Designing a Minibinder for Csx16

The target was the CRISPR-associated protein Csx16 from Gammaproteobacteria.

Target sequence: MTVWIVSRHPGALEWLRRQGITGREVAHLDLGQVAAGDKVVGTLPISMVAELCALGACYYHLELNLLREQRGRELSADELDAAGARLVPYEARRVEDA

Starting binder sequence: HLSMTRQEFLDLLQAVFEAAGFGLSREGIREIIEEYVDDEDDINEILNVLDDEEWTTSELEAAIEAVRLEMRARAQQ

Co-folded model of the target and the binder:
């Protein structure tokens, strides 16, 4: 089992470390390396979440509540915490076309 | 201005989606796109999706895929 920590943002990586979330930090997730039973933490688009769930992995989304004045700049871990950052588990499945 | 592989498509999609979710500026997101795309019209096609207040993941995916297909077509000429 691998815990994948997927982010390009230093503040997000630091915030996750403060939560005690440890694992393999990557700038982007390579779905070909994900195995059943793995955990993935990040801010991934729904199509990728559906693919990793189909592989048998678990997904934890880094959810934020940004104020308008916080937009346009990279936030520190403290600023992310103040913005209500939290991890929320999700599952997704792509529905077949008719 | 090389054609974009499927892995590069996924990498770009992940990076833009994360940047937008953190509220990075249009300029910051443009710099990310420029790692993969060199044509100004193609870059703007992707960025224009994000100018909409209620853009969706599907719209972003479609824009990046359209750019990818155009890049492939130009590379084969």
């Amino acid at each position: 089992m691998t815990v994948w920590i997927v982010s390009r943002h230093p503040g997000a990586l630091e915030w996750l470390r403060r939560q005690g979330i440890t694992g393999r930090e990557v700038a982007h997730l390579d779905l070909g390396q994900v195995a059943a039973g793995d955990k993935v933490v990040g801010t991934l688009p729904i199509s990728m979440v559906a693919e990793l769930c189909a592989l048998g992995a678990c997904y934890y989304h880094l959810e934020l509540n940004l104020l308008r004045e916080q937009r346009g700049r990279e936030l520190s871990a403290d600023e992310l915490d103040a913005a209500g950052a939290r991890l929320v588990p999700y599952e997704a499945r792509r529905v077949e076309d008719a | 201005h090389l054609s974009m592989t499927r892995q590069e498509f996924l990498d770009l999609l992940q990076a833009v989606f994360e940047a937008a979710g953190f509220g990075l500026s249009r300029e910051g997101i443009r710099e990310i796109i420029e790692e993969y795309v060199d044509d100004e019209d193609d870059i703007n096609e992707i960025l224009n999706v994000l100018d909409d207040e209620e853009w969706t993941t599907s719209e972003l995916e479609a824009a990046i895929e359209a750019v990818r297909l155009e890049m492939r077509a130009r590379a084969q000429q």

All structures and effects on binding were predicted by computer, and none was measured.

The first candidate, Glu35Met, was inferior to the starting design by the score. Glu35, in the binder's second helix, had formed a salt bridge with target Arg8, which methionine only grazed. Losing the charge pair probably explained the setback.

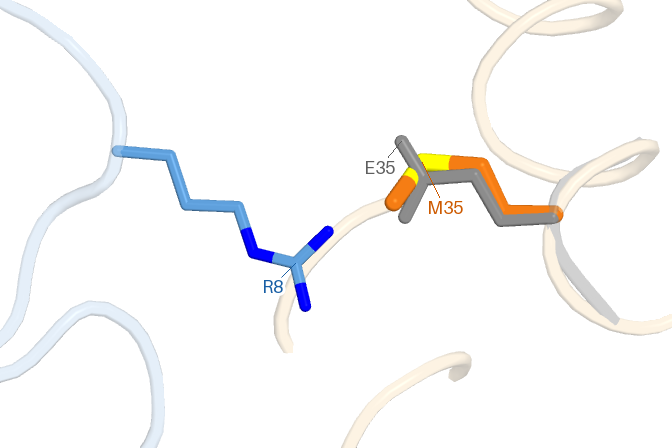
Glu35Met beside target Arg8, with the old side chain in gray, the new one in orange and the target in blue. These views use one predicted model apiece and draw its polar contacts as dashes; a bond that most other predictions lack is treated as absent in the text.

Phe17Ile, in the first helix, was also expected to hurt binding. The phenylalanine ring had covered target Thr43, Leu44 and Pro45, whereas isoleucine reached only Pro45. Contacts shifted elsewhere too, but the smaller, branched side chain seemed unable to span this patch. The starting design was retained.

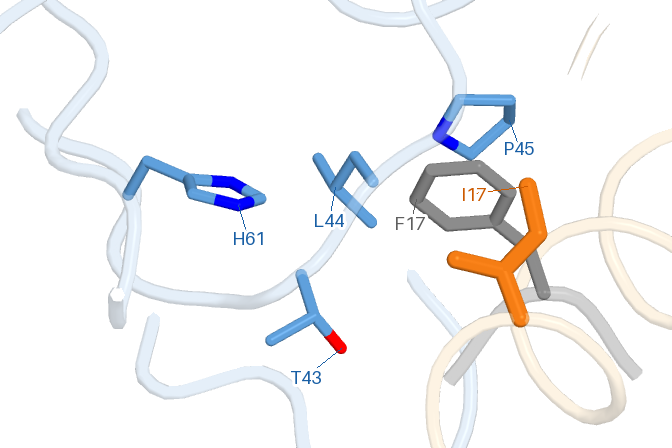
Phe17Ile with target Thr43, Leu44, Pro45 and His61.

Asp11Tyr was superior by the score and became the best design so far. This first-helix position gave up a hydrogen bond to target His28 but still lay against it, and binder Gln7 gained a hydrogen bond to target Asp30. Removing a negative charge near Asp30 may have been the benefit.

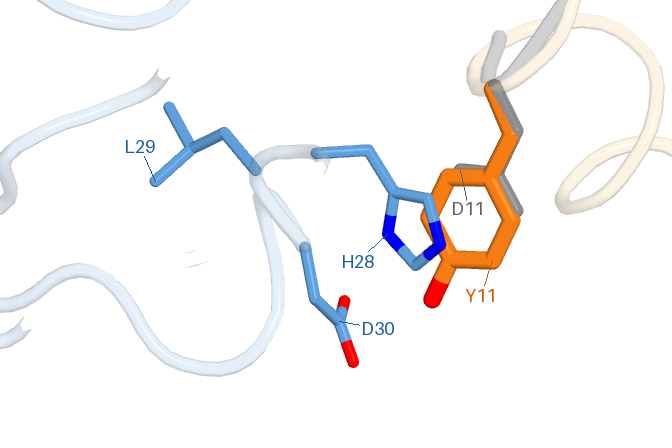
Asp11Tyr with target His28, Leu29 and Asp30.

Added to that design, Glu53Ile was far inferior by the score and was dropped. The glutamate, in a binder loop, had paired with target Arg68. Isoleucine could not form such a salt bridge, but the candidate could not be placed reliably on the target, so the cause remained uncertain.

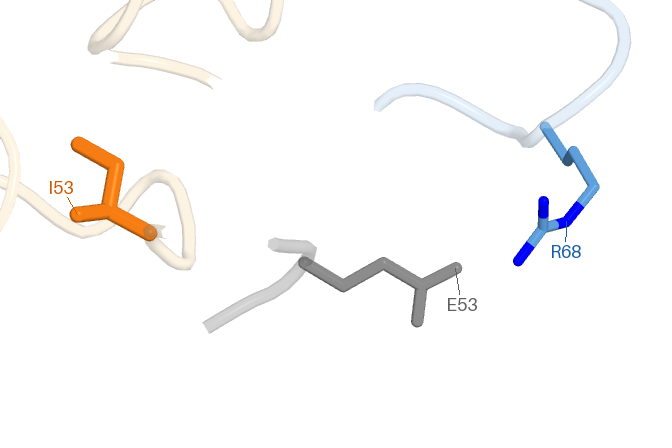
Glu53Ile laid onto the earlier design's pose, near target Arg68.

Leu13Tyr + Thr57Gln was expected to help, and both substitutions were carried forward. In the first helix, tyrosine rested on target Pro45 as leucine had. In the fourth, glutamine kept threonine's contact with Pro45, added packing against target Ile46 and hydrogen-bonded to its backbone. That bond was a plausible source of the gain, although neither substitution was tested alone.

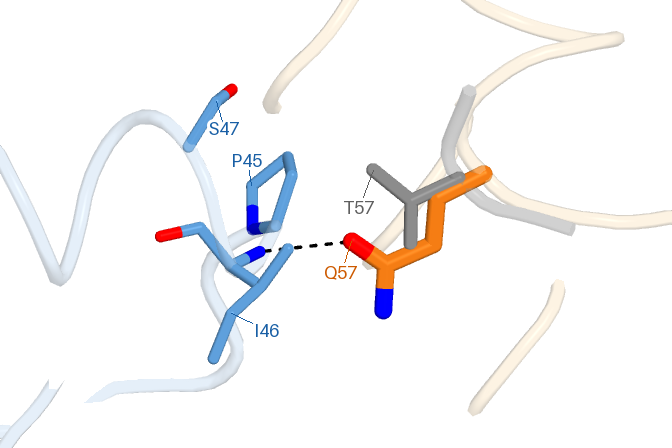
Thr57Gln with target Pro45, Ile46 and Ser47.

Phe22Leu + Glu61Lys scored about level with the best design so far and was not adopted. At the end of the first helix, Phe22 had touched target His9, Ala12, Leu62, Leu64 and Leu80; leucine retained only His9 and Leu64. Binder position 61 merely brushed target Ser47 in either form. New hydrogen bonds from the binder's backbone to target Arg71 and Gly72 may have offset the lost packing.

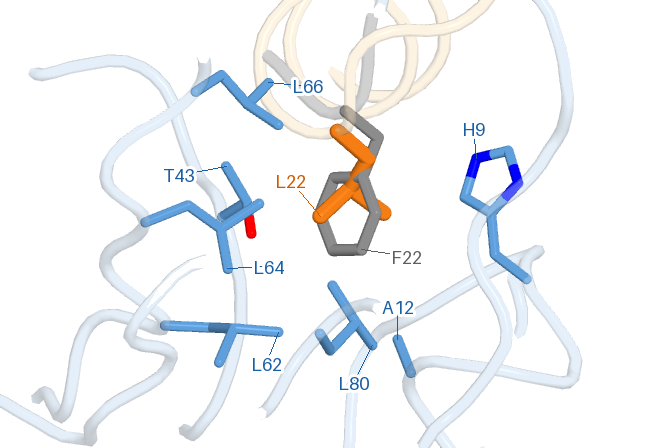
Phe22Leu among target His9, Ala12, Thr43, Leu62, Leu64, Leu66 and Leu80.

Gly21Glu gave a candidate superior by the score, and it was kept. Glycine, late in the first helix, had made only glancing contact with target Leu64 and Leu66, while glutamate settled against target Thr43. The added packing may have contributed, as may glutamate's greater tendency to form a helix.

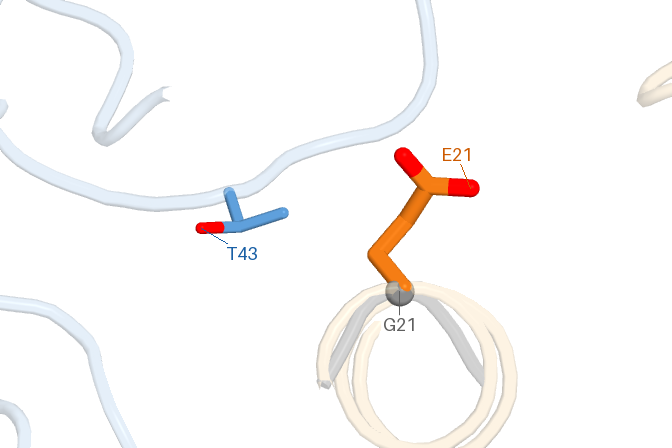
Gly21Glu beside target Thr43.

Phe17Met + Gln57Tyr was expected to hurt greatly and was discarded. Methionine held on to target Leu44 and Pro45 but lost Thr43, as did binder Glu21. Tyrosine found no lasting contact, giving up glutamine's packing and its bond to the backbone of target Ile46. The damage could not be assigned to either substitution alone.

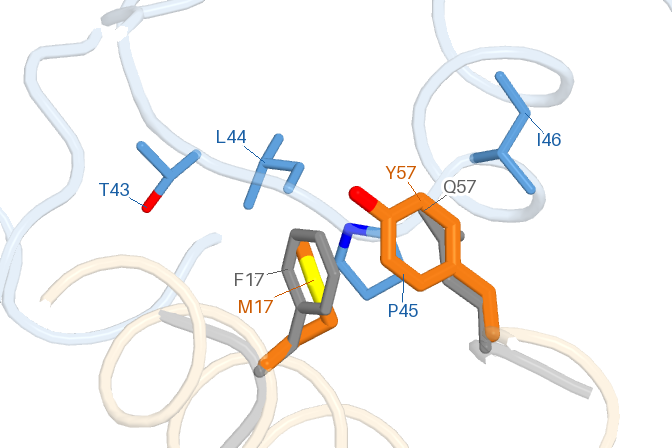
Phe17Met + Gln57Tyr with target Thr43, Leu44, Pro45 and Ile46.

Glu65Tyr made no appreciable difference to the score and was left out. Neither side chain at this fourth-helix position engaged the target consistently, which probably explained the tolerance.

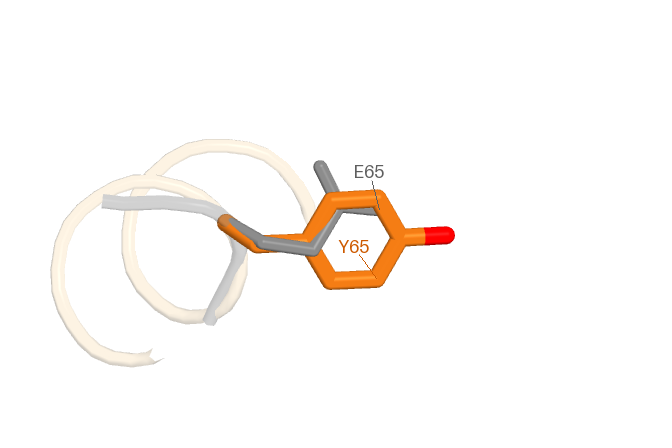
Glu65Tyr, with no target residue close enough to be drawn.

By the score, Glu18Asp was inferior, so glutamate stayed. From the first helix, Glu18 had hydrogen-bonded to target Ser7 and the backbone of Arg8 while lying against Ser7, His9 and Thr43. Aspartate bonded to His9 and Thr43 instead, and binder Ala15, Glu21 and Glu53 lost contacts. Since the charge was unchanged, glutamate's extra reach appeared to matter.

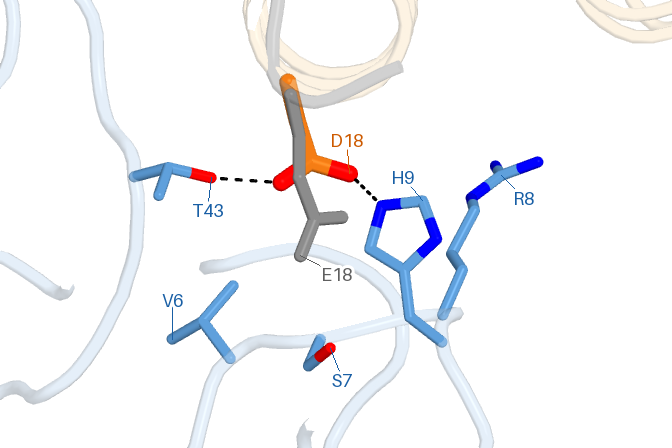
Glu18Asp with target Val6, Ser7, Arg8, His9 and Thr43.

Gln57Leu was expected to hurt and was set aside. Leucine still pressed against target Pro45 and Ile46, but its hydrocarbon side chain could not hydrogen-bond to the Ile46 backbone. With the packing preserved, the comparison suggested that this bond had value of its own.

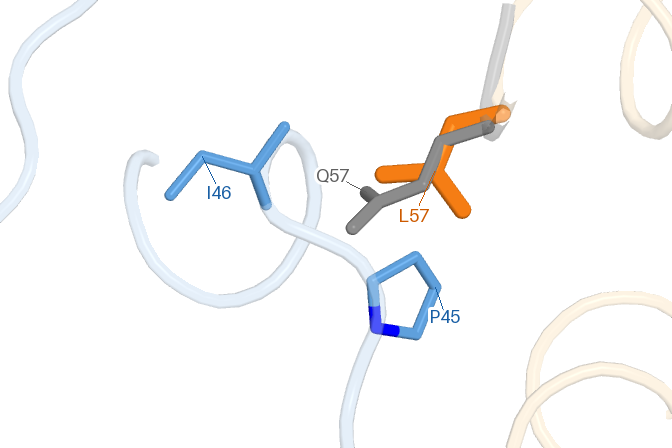
Gln57Leu with target Pro45 and Ile46.

The score rated Gln14Lys + Glu61Tyr far inferior, and neither was kept. Gln14, in the first helix, had nestled among target His28, Leu29, Leu44 and Met48 and bonded to the Leu29 backbone. Lysine bonded to the backbone of target Ala27 and lay among Val6, Leu44, Pro45 and Met48. A charge in such nonpolar surroundings may have been costly, but the blame was uncertain, since binder position 61 also lost its faint contact with target Ser47.

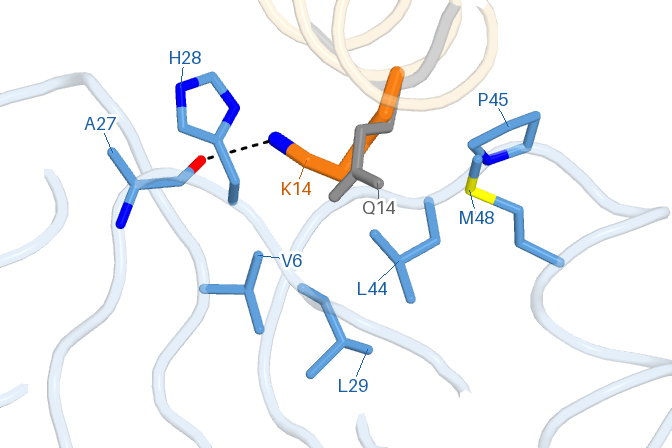
Gln14Lys among target Val6, Ala27, His28, Leu29, Leu44, Pro45 and Met48.

Ser25Ala was expected neither to help nor to hurt, and serine remained. Both residues at this binder loop position touched target Gly72, so the hydroxyl seemed dispensable. The salt bridge from binder Glu53 to target Arg68 disappeared without evident penalty.

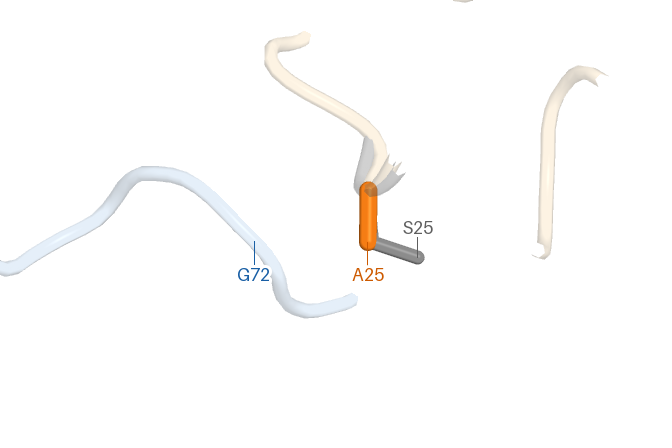
Ser25Ala beside target Gly72.

With Ile32Val the score was essentially unchanged, and the best design so far stood. Either side chain on the second helix only skimmed target Arg8, so shortening it presumably removed little from the interface.

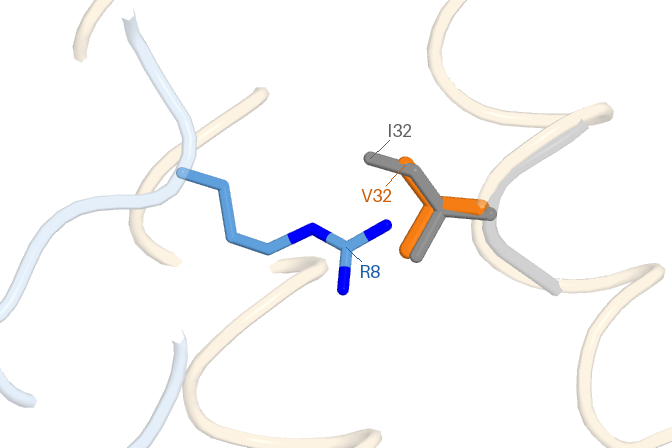
Ile32Val near target Arg8.

Tyr11Gln was comparable by the score and was not taken up. Glutamine stayed against target His28 but no longer touched Asp30. Binder Tyr36 gained a hydrogen bond to target Arg8, and binder Glu53 lost its salt bridge. The result fitted the idea that removing the original aspartate mattered more than adding an aromatic ring.

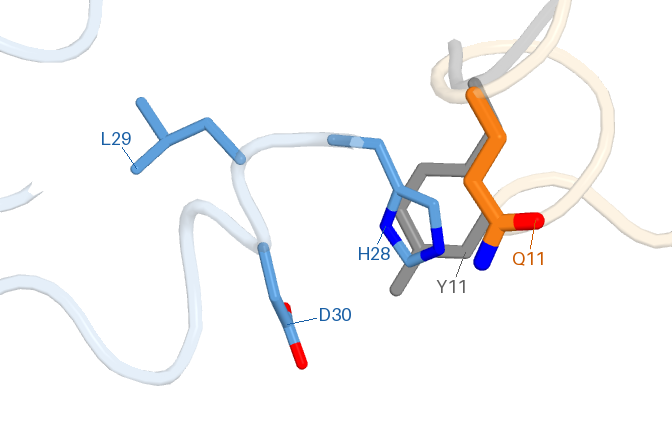
Tyr11Gln with target His28, Leu29 and Asp30.

Gln57Glu was predicted to be neutral, leaving glutamine in place. Glutamate reproduced both the packing against target Pro45 and Ile46 and the bond to the Ile46 backbone. Set beside the leucine result, this suggested that a polar group at the proper reach counted for more than its charge.

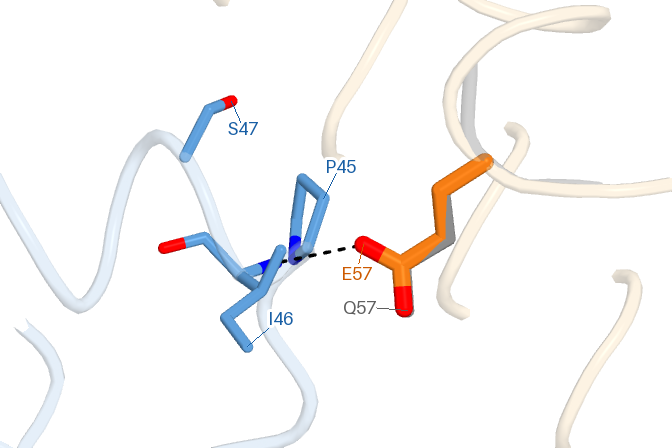
Gln57Glu with target Pro45, Ile46 and Ser47.

Tyr11Met + Glu18His was expected to hurt severely and was rejected. No dependable placement on the target emerged, so new contacts could not be read. Tyr11 had rested on target His28 and Asp30, and Glu18 had bonded to target Ser7 and Arg8. Earlier candidates made position 18 the likelier cause, though this pair could not establish it.

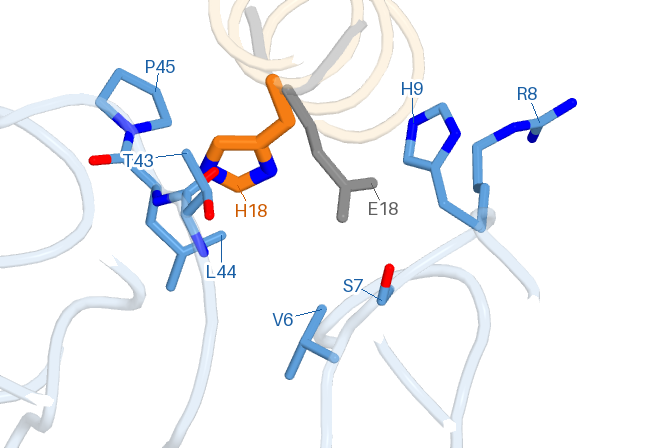
Glu18His laid onto the earlier design's pose, with target Val6 to His9 and Thr43 to Pro45.

Leu24Ala left the score about where it was and was not retained. Trimming this binder loop residue exchanged packing against target His9 for a light touch on Gly72, suggesting that the leucine contact added little.

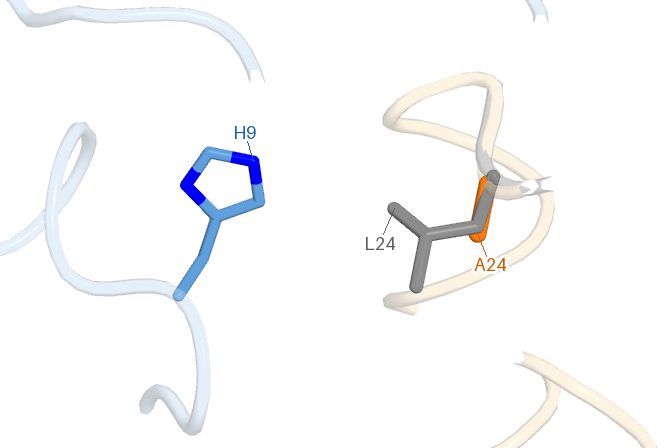
Leu24Ala near target His9.

Ala20Val was neither superior nor inferior by the score, so alanine stayed. Both side chains at this first-helix position scarcely reached target Arg71. The bridge from binder Glu53 to target Arg68 again vanished at no apparent cost, so its loss alone seemed unlikely to explain the Glu53Ile result.

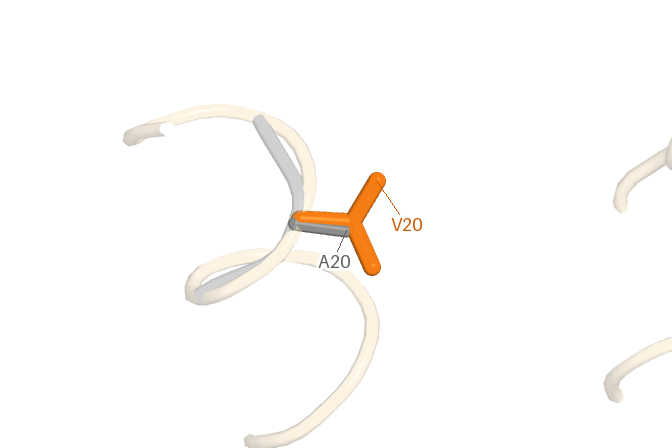
Ala20Val, with no target residue close enough to be drawn.

The best design overall carried Asp11Tyr + Leu13Tyr + Gly21Glu + Thr57Gln. It was far superior to the starting design by the score, and its interface was predicted with confidence.

Final binder sequence: HLSMTRQEFLYLYQAVFEAAEFGLSREGIREIIEEYVDDEDDINEILNVLDDEEWTQSELEAAIEAVRLEMRARAQQ

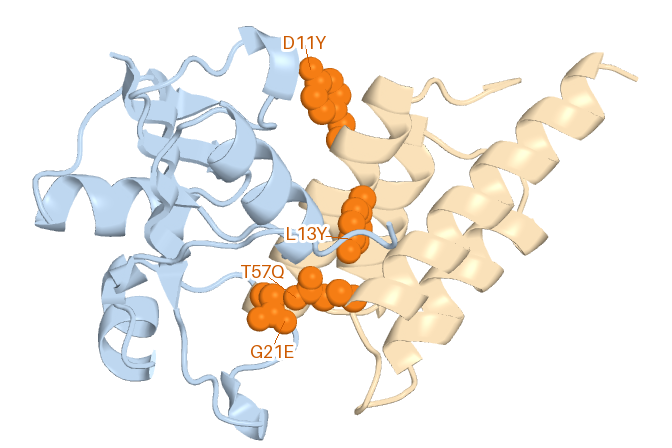
The whole final complex, with the target in pale blue, the binder in pale orange and side chains that differ from the start as orange spheres.

The predictions favored an interface carried mainly by the binder's first helix. They preferred a broad ring at position 17 across target Thr43 to Pro45, the full length of glutamate at 18 to reach target Ser7 and the Arg8 backbone, and glutamate over glycine at 21. Position 11 did best with an uncharged residue, tyrosine or glutamine, against target His28. Binder Tyr13, Gln14 and Phe22 supplied further packing, with Gln14 also bonding to the backbone of target Leu29, although these positions were changed only in paired substitutions.

Beyond that helix, the predictions favored glutamine or glutamate at binder position 57 to bond with the backbone of target Ile46, an acidic residue at 35 facing target Arg8, and glutamate over isoleucine at 53. Binder positions 20, 24, 25, 32 and 65 tolerated the substitutions tried. The changes to avoid were shorter side chains at 17 and 18, nonpolar replacements at 35, 53 and 57, and possibly a positive charge at 14.